Side-chain substitutions in a nanobody designed against an ArsR/SmtB metalloregulator

The target was a metalloregulator of the ArsR/SmtB family of transcription factors, from a Myxococcota bacterium. The site comprised a helical surface and the neighbouring loops and strand.

Target sequence: MAGFDDLEYPAGVFKALSHAVRLYIMERLSEKDYCVQELTALIGYDISTVSKHLSVLKSAGLICSRRDGNCIYYSLKATCVTGFVSCIRAMNEKNTDSPDSCMCKTCDSED

Starting nanobody (VHH), numbered sequentially along the chain: EVQLVESGGGVVQPGGSLRLSCVASRIIVSKYVIAWYRQTPGNQRDWLATINTKGQLYYADSVKGRFTVSRDNAKNTVYLQMNSLRPEDTALYYCRDIERDYWGQGTLVTVSS

Here is the predicted structure of the unmutated complex.
């Protein structure tokens, strides 16, 4: 049994997060709950495409769902993900005002 | 502060039409996703229709083909055109900025024979 077997679950979670639309969904859900129709309108795709992304996130244990009125609402379960995304954004120089600054080391080139 | 004000509600016979207006202040409606909801007494608010920032339109199955959402950017207003009204459409109708969770006060629509 390989020594990295206990990493397969976290690797699966990162695979579920490996899509811009799914990261967008995680960020919106970190602010409040949304129903699938609301997320679809925010994203601008068709509902079947957005539903597939939500299913991937739910199967990975990152979000949960409930019915409320005529819609299925989604809630963020894995609250730590947005902090990691903010850190990654800070690496890109586009956001010098990151509130949870993740100071990245500069890679020195070899002389 | 952001204000959304609905108007255009009233009493109409079955089969009739009404146009609801949602006039916004302190936001530009084209920059946000605006949706219509309705609520009957004792029930949760139900989503009806949405217009997003790209002008894409989304409808609940219960109103598709009868209701149309549109936006007039010059008047900073979102409309809900309601046709072929039925008694079950009787409700308080609300517009909402879904991202920032601002709600109007609602406008009453009554469909009665």
């Amino acid at each position: 049994m390989a020594g990295f077997d206990d990493l397969e679950y976290p690797a699966g979670v990162f695979k579920a997060l490996s899509h811009a639309v799914r990261l967008y969904i995680m960020e919106r859900l970190s602010e409040k709950d949304y129903c699938v129709q609301e997320l679809t309108a925010l994203i601008g795709y068709d509902i079947s495409t957005v539903s597939k992304h939500l299913s991937v996130l739910k199967s990975a244990g990152l979000i949960c769902s409930r019915r409320d009125g005529n819609c299925i609402y989604y809630s963020l379960k894995a609250t730590c993900v947005t902090g990691f995304v903010s850190c990654i954004r800070a690496m890109n120089e586009k956001n010098t005002d990151s509130p949870d600054s993740c100071m990245c080391k500069t890679c020195d080139s070899e002389d | 502060e952001v204000q959304l004000v609905e108007s255009g509600g009233g009493v109409v016979q079955p089969g009739g039409s009404l146009r609801l207006s949602c006039v916004a202040s302190r936001i530009i409606v084209s920059k946000y996703v605006i949706a219509w909801y309705r609520q009957t007494p004792g029930n949760q608010r139900d989503w009806l229709a949405t217009i997003n920032t790209k002008g894409q339109l989304y409808y609940a199955d219960s109103v598709k083909g009868r209701f149309t959402v549109s936006r007039d950017n010059a008047k900073n207003t979102v409309y809900l055109q309601m046709n072929s009204l039925r008694p079950e459409d009787t409700a308080l109708y609300y517009c909402r900025d879904i991202e920032r969770d601002y709600w109007g006060q609602g406008t009453l629509v009554t469909v009665s024979s």

In the starting design, the binder's CDR1 and CDR2 lay against target Leu42 and Ala41, while CDR3 met Lys32, Glu38 and Leu42. The framework also took part: binder Tyr37 hydrogen-bonded to target Glu38, and binder Gln44, Asp46 and Trp47 together engaged target Gln37 and the stretch from Asp68 to Asn70. All structures and outcomes described here were computed, and none was tested experimentally.

(1) The first trial made the substitution Val33Trp in CDR1, where the valine rested against target Leu42. It was predicted to impair binding severely. No reliable pose emerged, which suggested that the indole was too bulky for the space beside the helix.

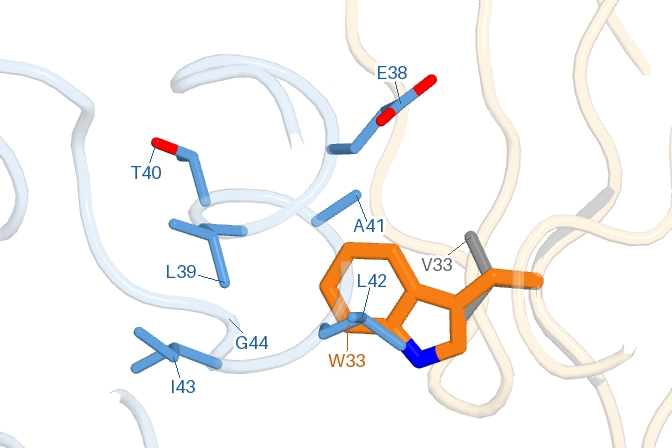
Val33Trp laid onto the earlier pose, with the old side chain in gray, the new one in orange and target Glu38 through Gly44 in blue. Only one of the repeated predictions is pictured each time, with dashes for its possible hydrogen bonds; only those that persist from model to model count as bonds in the text.

(2) Val33Ile added a single carbon to the same neighbour of target Leu42. The variant was predicted to bind more weakly. Isoleucine touched both Ala41 and Leu42, but binder Tyr58 lost its hydrogen bond to the target Tyr45 backbone, and binder Ile98 lost contact with Leu42. The extra volume may have displaced the surrounding interface.

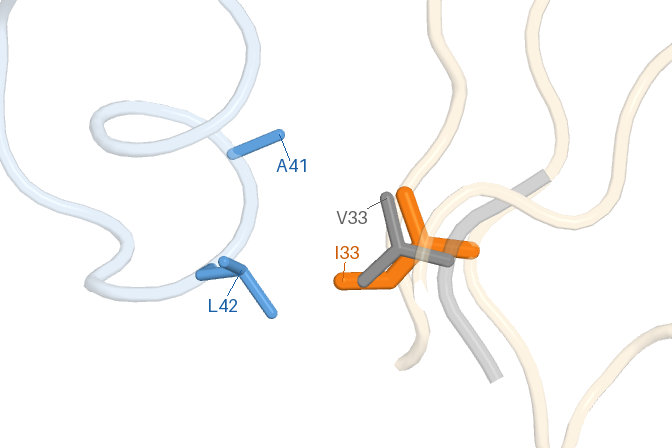
Val33Ile beside target Ala41 and Leu42.

(3) Asn52Tyr and Ile98Thr were introduced together. In CDR2, Asn52 lay against target Ala41 and hydrogen-bonded to its backbone; in CDR3, Ile98 contacted target Glu38 and Leu42 and made a backbone hydrogen bond to Lys32. By the model, the variant was far less likely to bind. It could not be placed with confidence, and either crowding at 52 or reduced nonpolar contact at 98 could have been responsible.

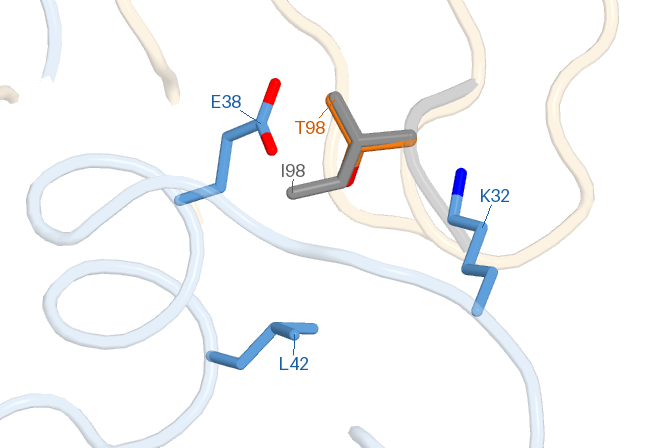
Ile98Thr laid onto the earlier pose, with target Lys32, Glu38 and Leu42.

(4) Asn52Val alone replaced the amide that bonded to the backbone of target Ala41. Predicted binding was much weaker, and the complex was poorly defined. A valine side chain cannot form that hydrogen bond, which was a plausible cause.

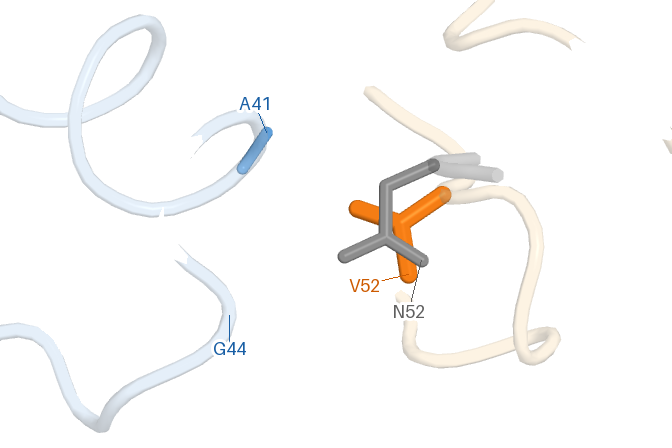
Asn52Val near target Ala41 and Gly44.

(5) Glu99Tyr changed a CDR3 residue that lay against target Leu42. The substitution was predicted to impair binding greatly, leaving no dependable pose. Although aromatic rings often pack well against leucine, this position may have needed the slimmer, flexible glutamate or its charge.

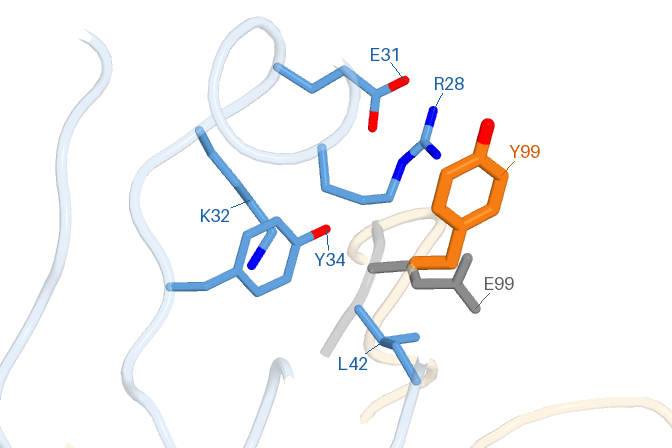
Glu99Tyr among target Arg28, Glu31, Lys32, Tyr34 and Leu42.

(6) Asn52Asp exchanged the amide facing target Ala41 for a carboxylate of similar shape. The model made this variant far less likely to bind and gave it no secure placement. Asparagine probably donated a hydrogen bond to the backbone carbonyl, which a charged aspartate cannot do.

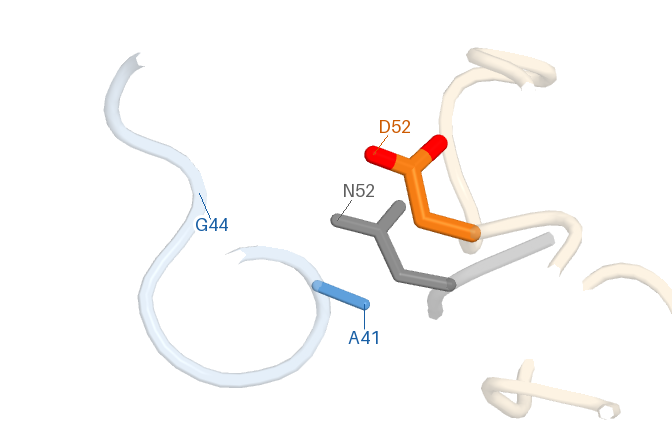
Asn52Asp with target Ala41 and Gly44.

(7) Val33Tyr put a phenol ring in place of the valine touching target Leu42. The variant was predicted to bind much more weakly. Its pose was uncertain, and, as with tryptophan, excess bulk was the likely reason.

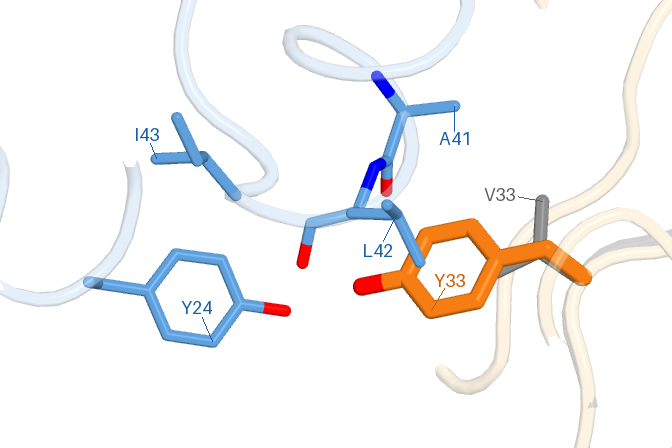
Val33Tyr laid onto the earlier pose, near target Tyr24, Ala41, Leu42 and Ile43.

(8) Tyr58Gln replaced a CDR2 residue that contacted target Thr40 and Ala41 and hydrogen-bonded to the Tyr45 backbone. Predicted binding was essentially unchanged, so the starting design remained the running best. Glutamine touched target Gln37 and Thr40 and bonded to the Gln37 backbone, while binder Val33 and Trp47 gained contact with target Ala41 and Cys71, respectively. These gains apparently offset the losses.

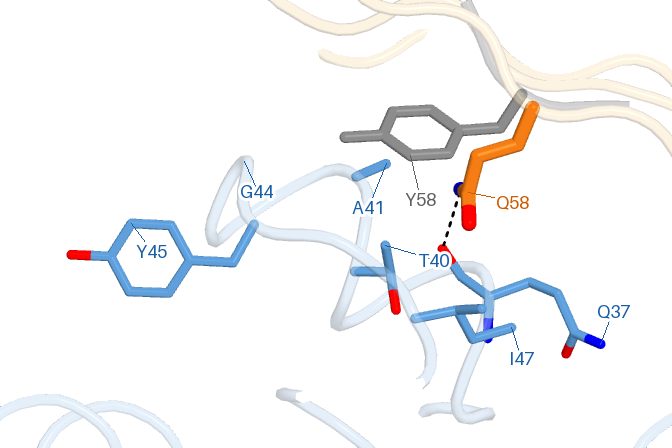
Tyr58Gln near target Gln37, Thr40, Ala41 and Tyr45.

(9) Arg100Lys altered a CDR3 residue that had no consistent contact with the target. It was predicted to improve binding, and the variant became the running best. Lysine kept the positive charge and only grazed target Lys32, so the contacts did not explain the gain.

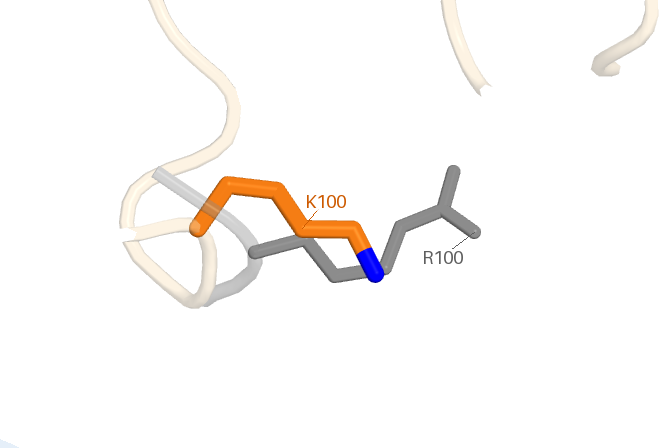
Arg100Lys, with no target residue near enough to be drawn.

(10) Ile98Val shortened the side chain lying against target Glu38 and Leu42, at a position whose backbone bonded to Lys32. The variant was predicted to bind more tightly and was carried forward. Valine preserved these interactions, so the contacts offered no clear cause; the smaller branched side chain may simply have fitted more easily.

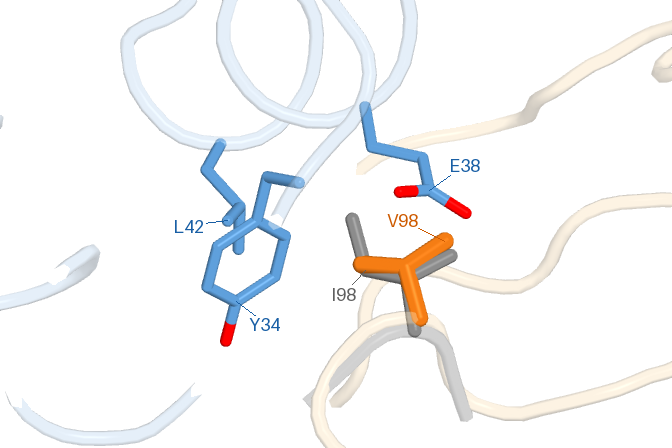
Ile98Val beside target Tyr34, Glu38 and Leu42.

(11) Glu99Tyr was tried again, now between binder Val98 and Lys100, with the glutamate still touching target Leu42. Binding was predicted to be far weaker than for the running best. Again no reliable pose was found, suggesting that the new neighbours had not made the ring acceptable.

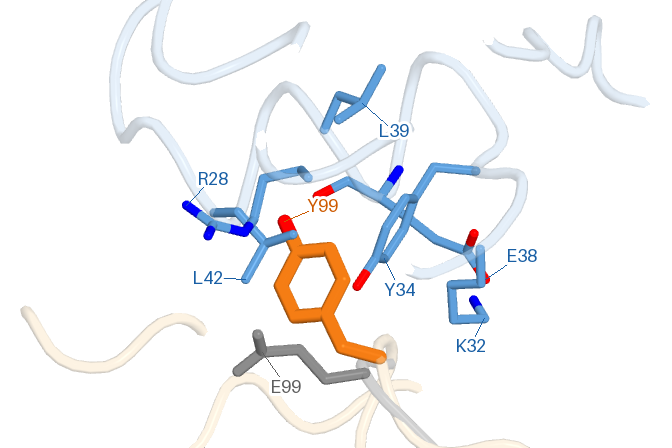
Glu99Tyr laid onto the earlier pose, among target Arg28, Lys32, Tyr34 and Leu42.

(12) Asn52Glu placed a longer, acidic side chain where asparagine bonded to target Ala41. It was predicted to impair binding severely, and the arrangement of the complex was left unresolved. Like valine and aspartate, glutamate lacks a side-chain donor, consistent with a need for that hydrogen bond.

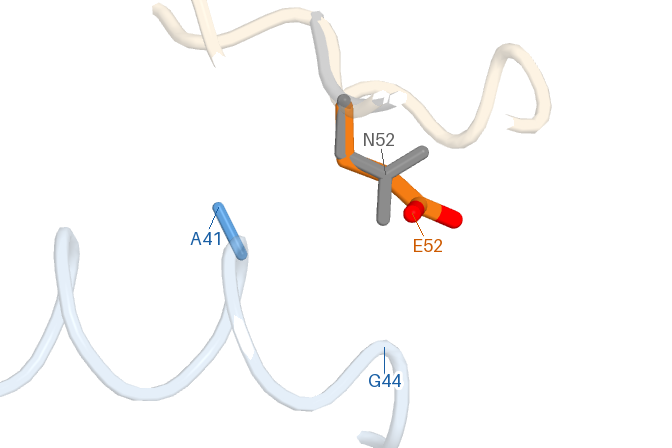
Asn52Glu laid onto the earlier pose, with target Ala41 and Gly44.

(13) Glu99Phe replaced the glutamate against target Leu42 with a wholly nonpolar ring. By the model, the variant was much less likely to bind and had no well-defined pose. Tyrosine's hydroxyl was therefore unlikely to have been the main problem; ring bulk or loss of charge fitted both results.

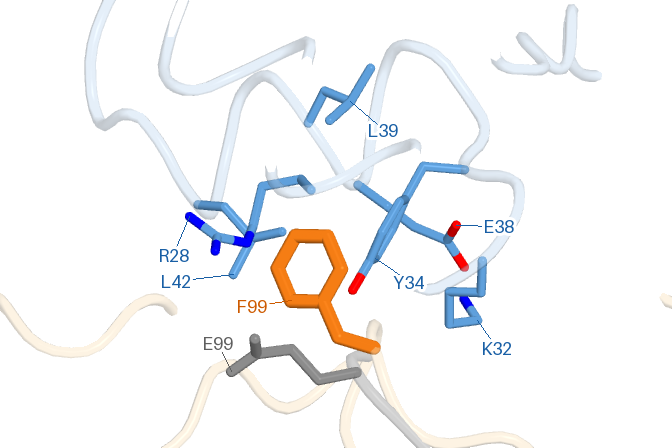
Glu99Phe laid onto the earlier pose, among target Arg28, Lys32, Tyr34 and Leu42.

(14) Arg96Asp reversed the charge of a CDR3 residue that formed a salt bridge with target Glu38 but also lay near the positive Lys32. The variant was predicted to bind far more weakly and could not be positioned reliably. Replacing the salt bridge with two opposed acids probably outweighed any relief of repulsion from Lys32.

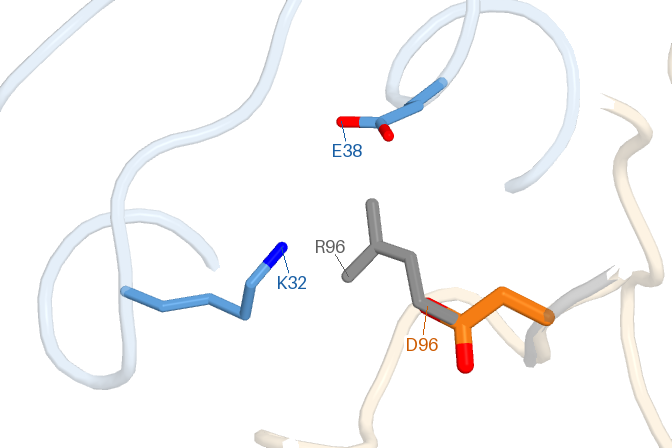
Arg96Asp laid onto the earlier pose, with target Lys32 and Glu38.

(15) Tyr58Ser was combined with Asp101Thr. Binder Tyr58 contacted target Thr40, Ala41 and the Tyr45 backbone, while Asp101 in CDR3, initially salt-bridged to target Lys32, by now merely rested against it. The pair was predicted to improve binding and entered the running best. Serine only brushed target Gln37, threonine retained contact with Lys32, and binder Gln56 lost its hydrogen bond and packing with target Gly44. These reduced contacts did not account for the gain, and neither substitution could be credited alone.

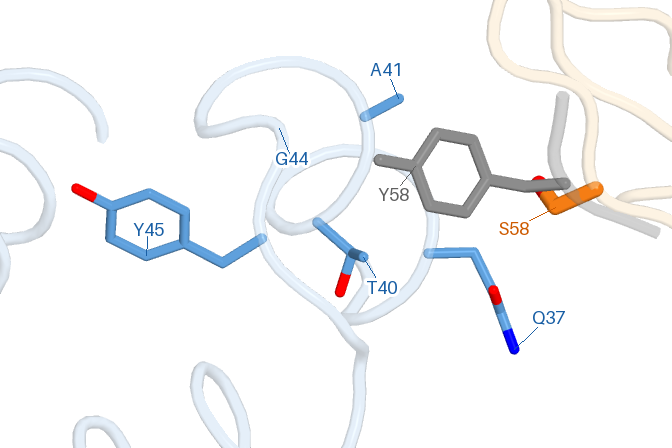
Tyr58Ser near target Gln37, Thr40, Ala41, Gly44 and Tyr45.

(16) Val33Leu lengthened a side chain that now touched both target Ala41 and Leu42. It was predicted to impair binding greatly. Leucine kept both contacts, but binder Asn52 lost its hydrogen bond and packing with Ala41, suggesting that the larger residue held CDR2 away from the helix.

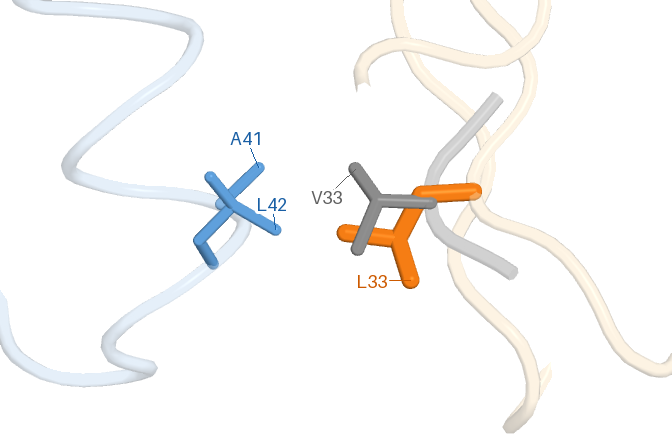
Val33Leu beside target Ala41 and Leu42.

(17) Glu99Val was paired with the reversion Lys100Arg; the glutamate lay against target Leu42, and the lysine made only marginal contact with target Lys32. The model judged this variant far less likely to bind and yielded no trustworthy pose. The result was consistent with a need for glutamate at 99, although undoing the favourable change at 100 could also have contributed.

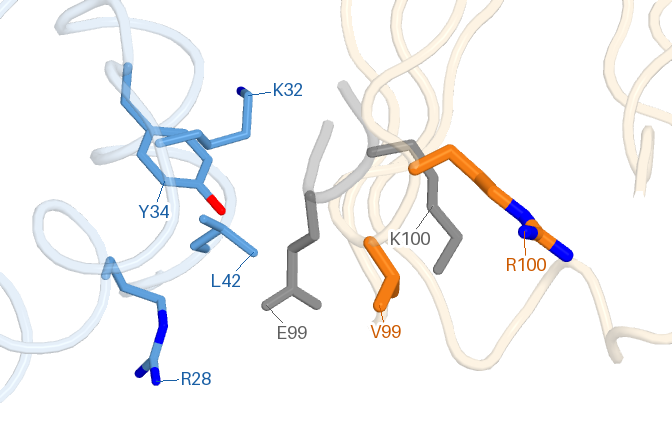
Glu99Val and Lys100Arg laid onto the earlier pose, with target Arg28, Lys32, Tyr34 and Leu42.

(18) Ser58Leu enlarged the residue that scarcely reached target Gln37. Predicted binding stayed about the same, and the running best was retained. Leucine packed against target Gln37 and Thr40, and binder Trp47 gained contact with target Cys71, so additional packing here seemed to matter little.

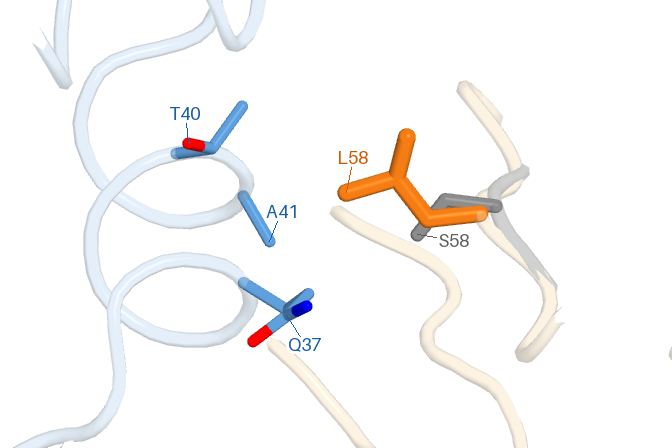
Ser58Leu with target Gln37, Thr40 and Ala41.

The best design overall came from trial 15 and carried Tyr58Ser, Ile98Val, Arg100Lys and Asp101Thr. By the model, it was far more likely to bind than the starting design, and its interface was predicted with confidence.

Final sequence: EVQLVESGGGVVQPGGSLRLSCVASRIIVSKYVIAWYRQTPGNQRDWLATINTKGQLSYADSVKGRFTVSRDNAKNTVYLQMNSLRPEDTALYYCRDVEKTYWGQGTLVTVSS

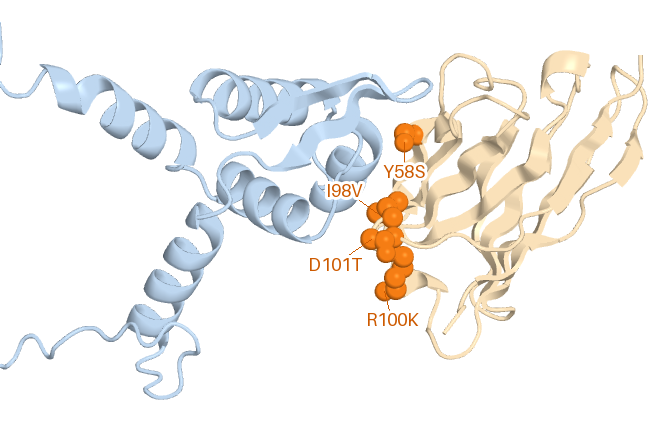
The final complex, with the target in pale blue, the binder in pale orange and the side chains that differ from the start as orange spheres.

The predictions favoured a binder fitted closely to target Glu38, Ala41 and Leu42. On the binder, this meant a compact valine at 33, a hydrogen-bond-donating asparagine at 52, a positive arginine at 96 opposite Glu38, valine in preference to isoleucine at 98, and glutamate at 99. Binder Tyr37, Gln44, Asp46, Trp47 and Thr50 completed the interface, but were never varied. Lysine was preferred to arginine at 100 for no evident structural reason, position 58 tolerated diverse side chains, and threonine at 101 was tested only together with serine at 58.

The changes to avoid, by the same predictions, were enlargement at 33, nonpolar or acidic replacements at 52, charge reversal at 96 and aromatic rings at 99. Added contact was a poor guide on this surface, and every retained substitution made a side chain smaller or left it similar in size.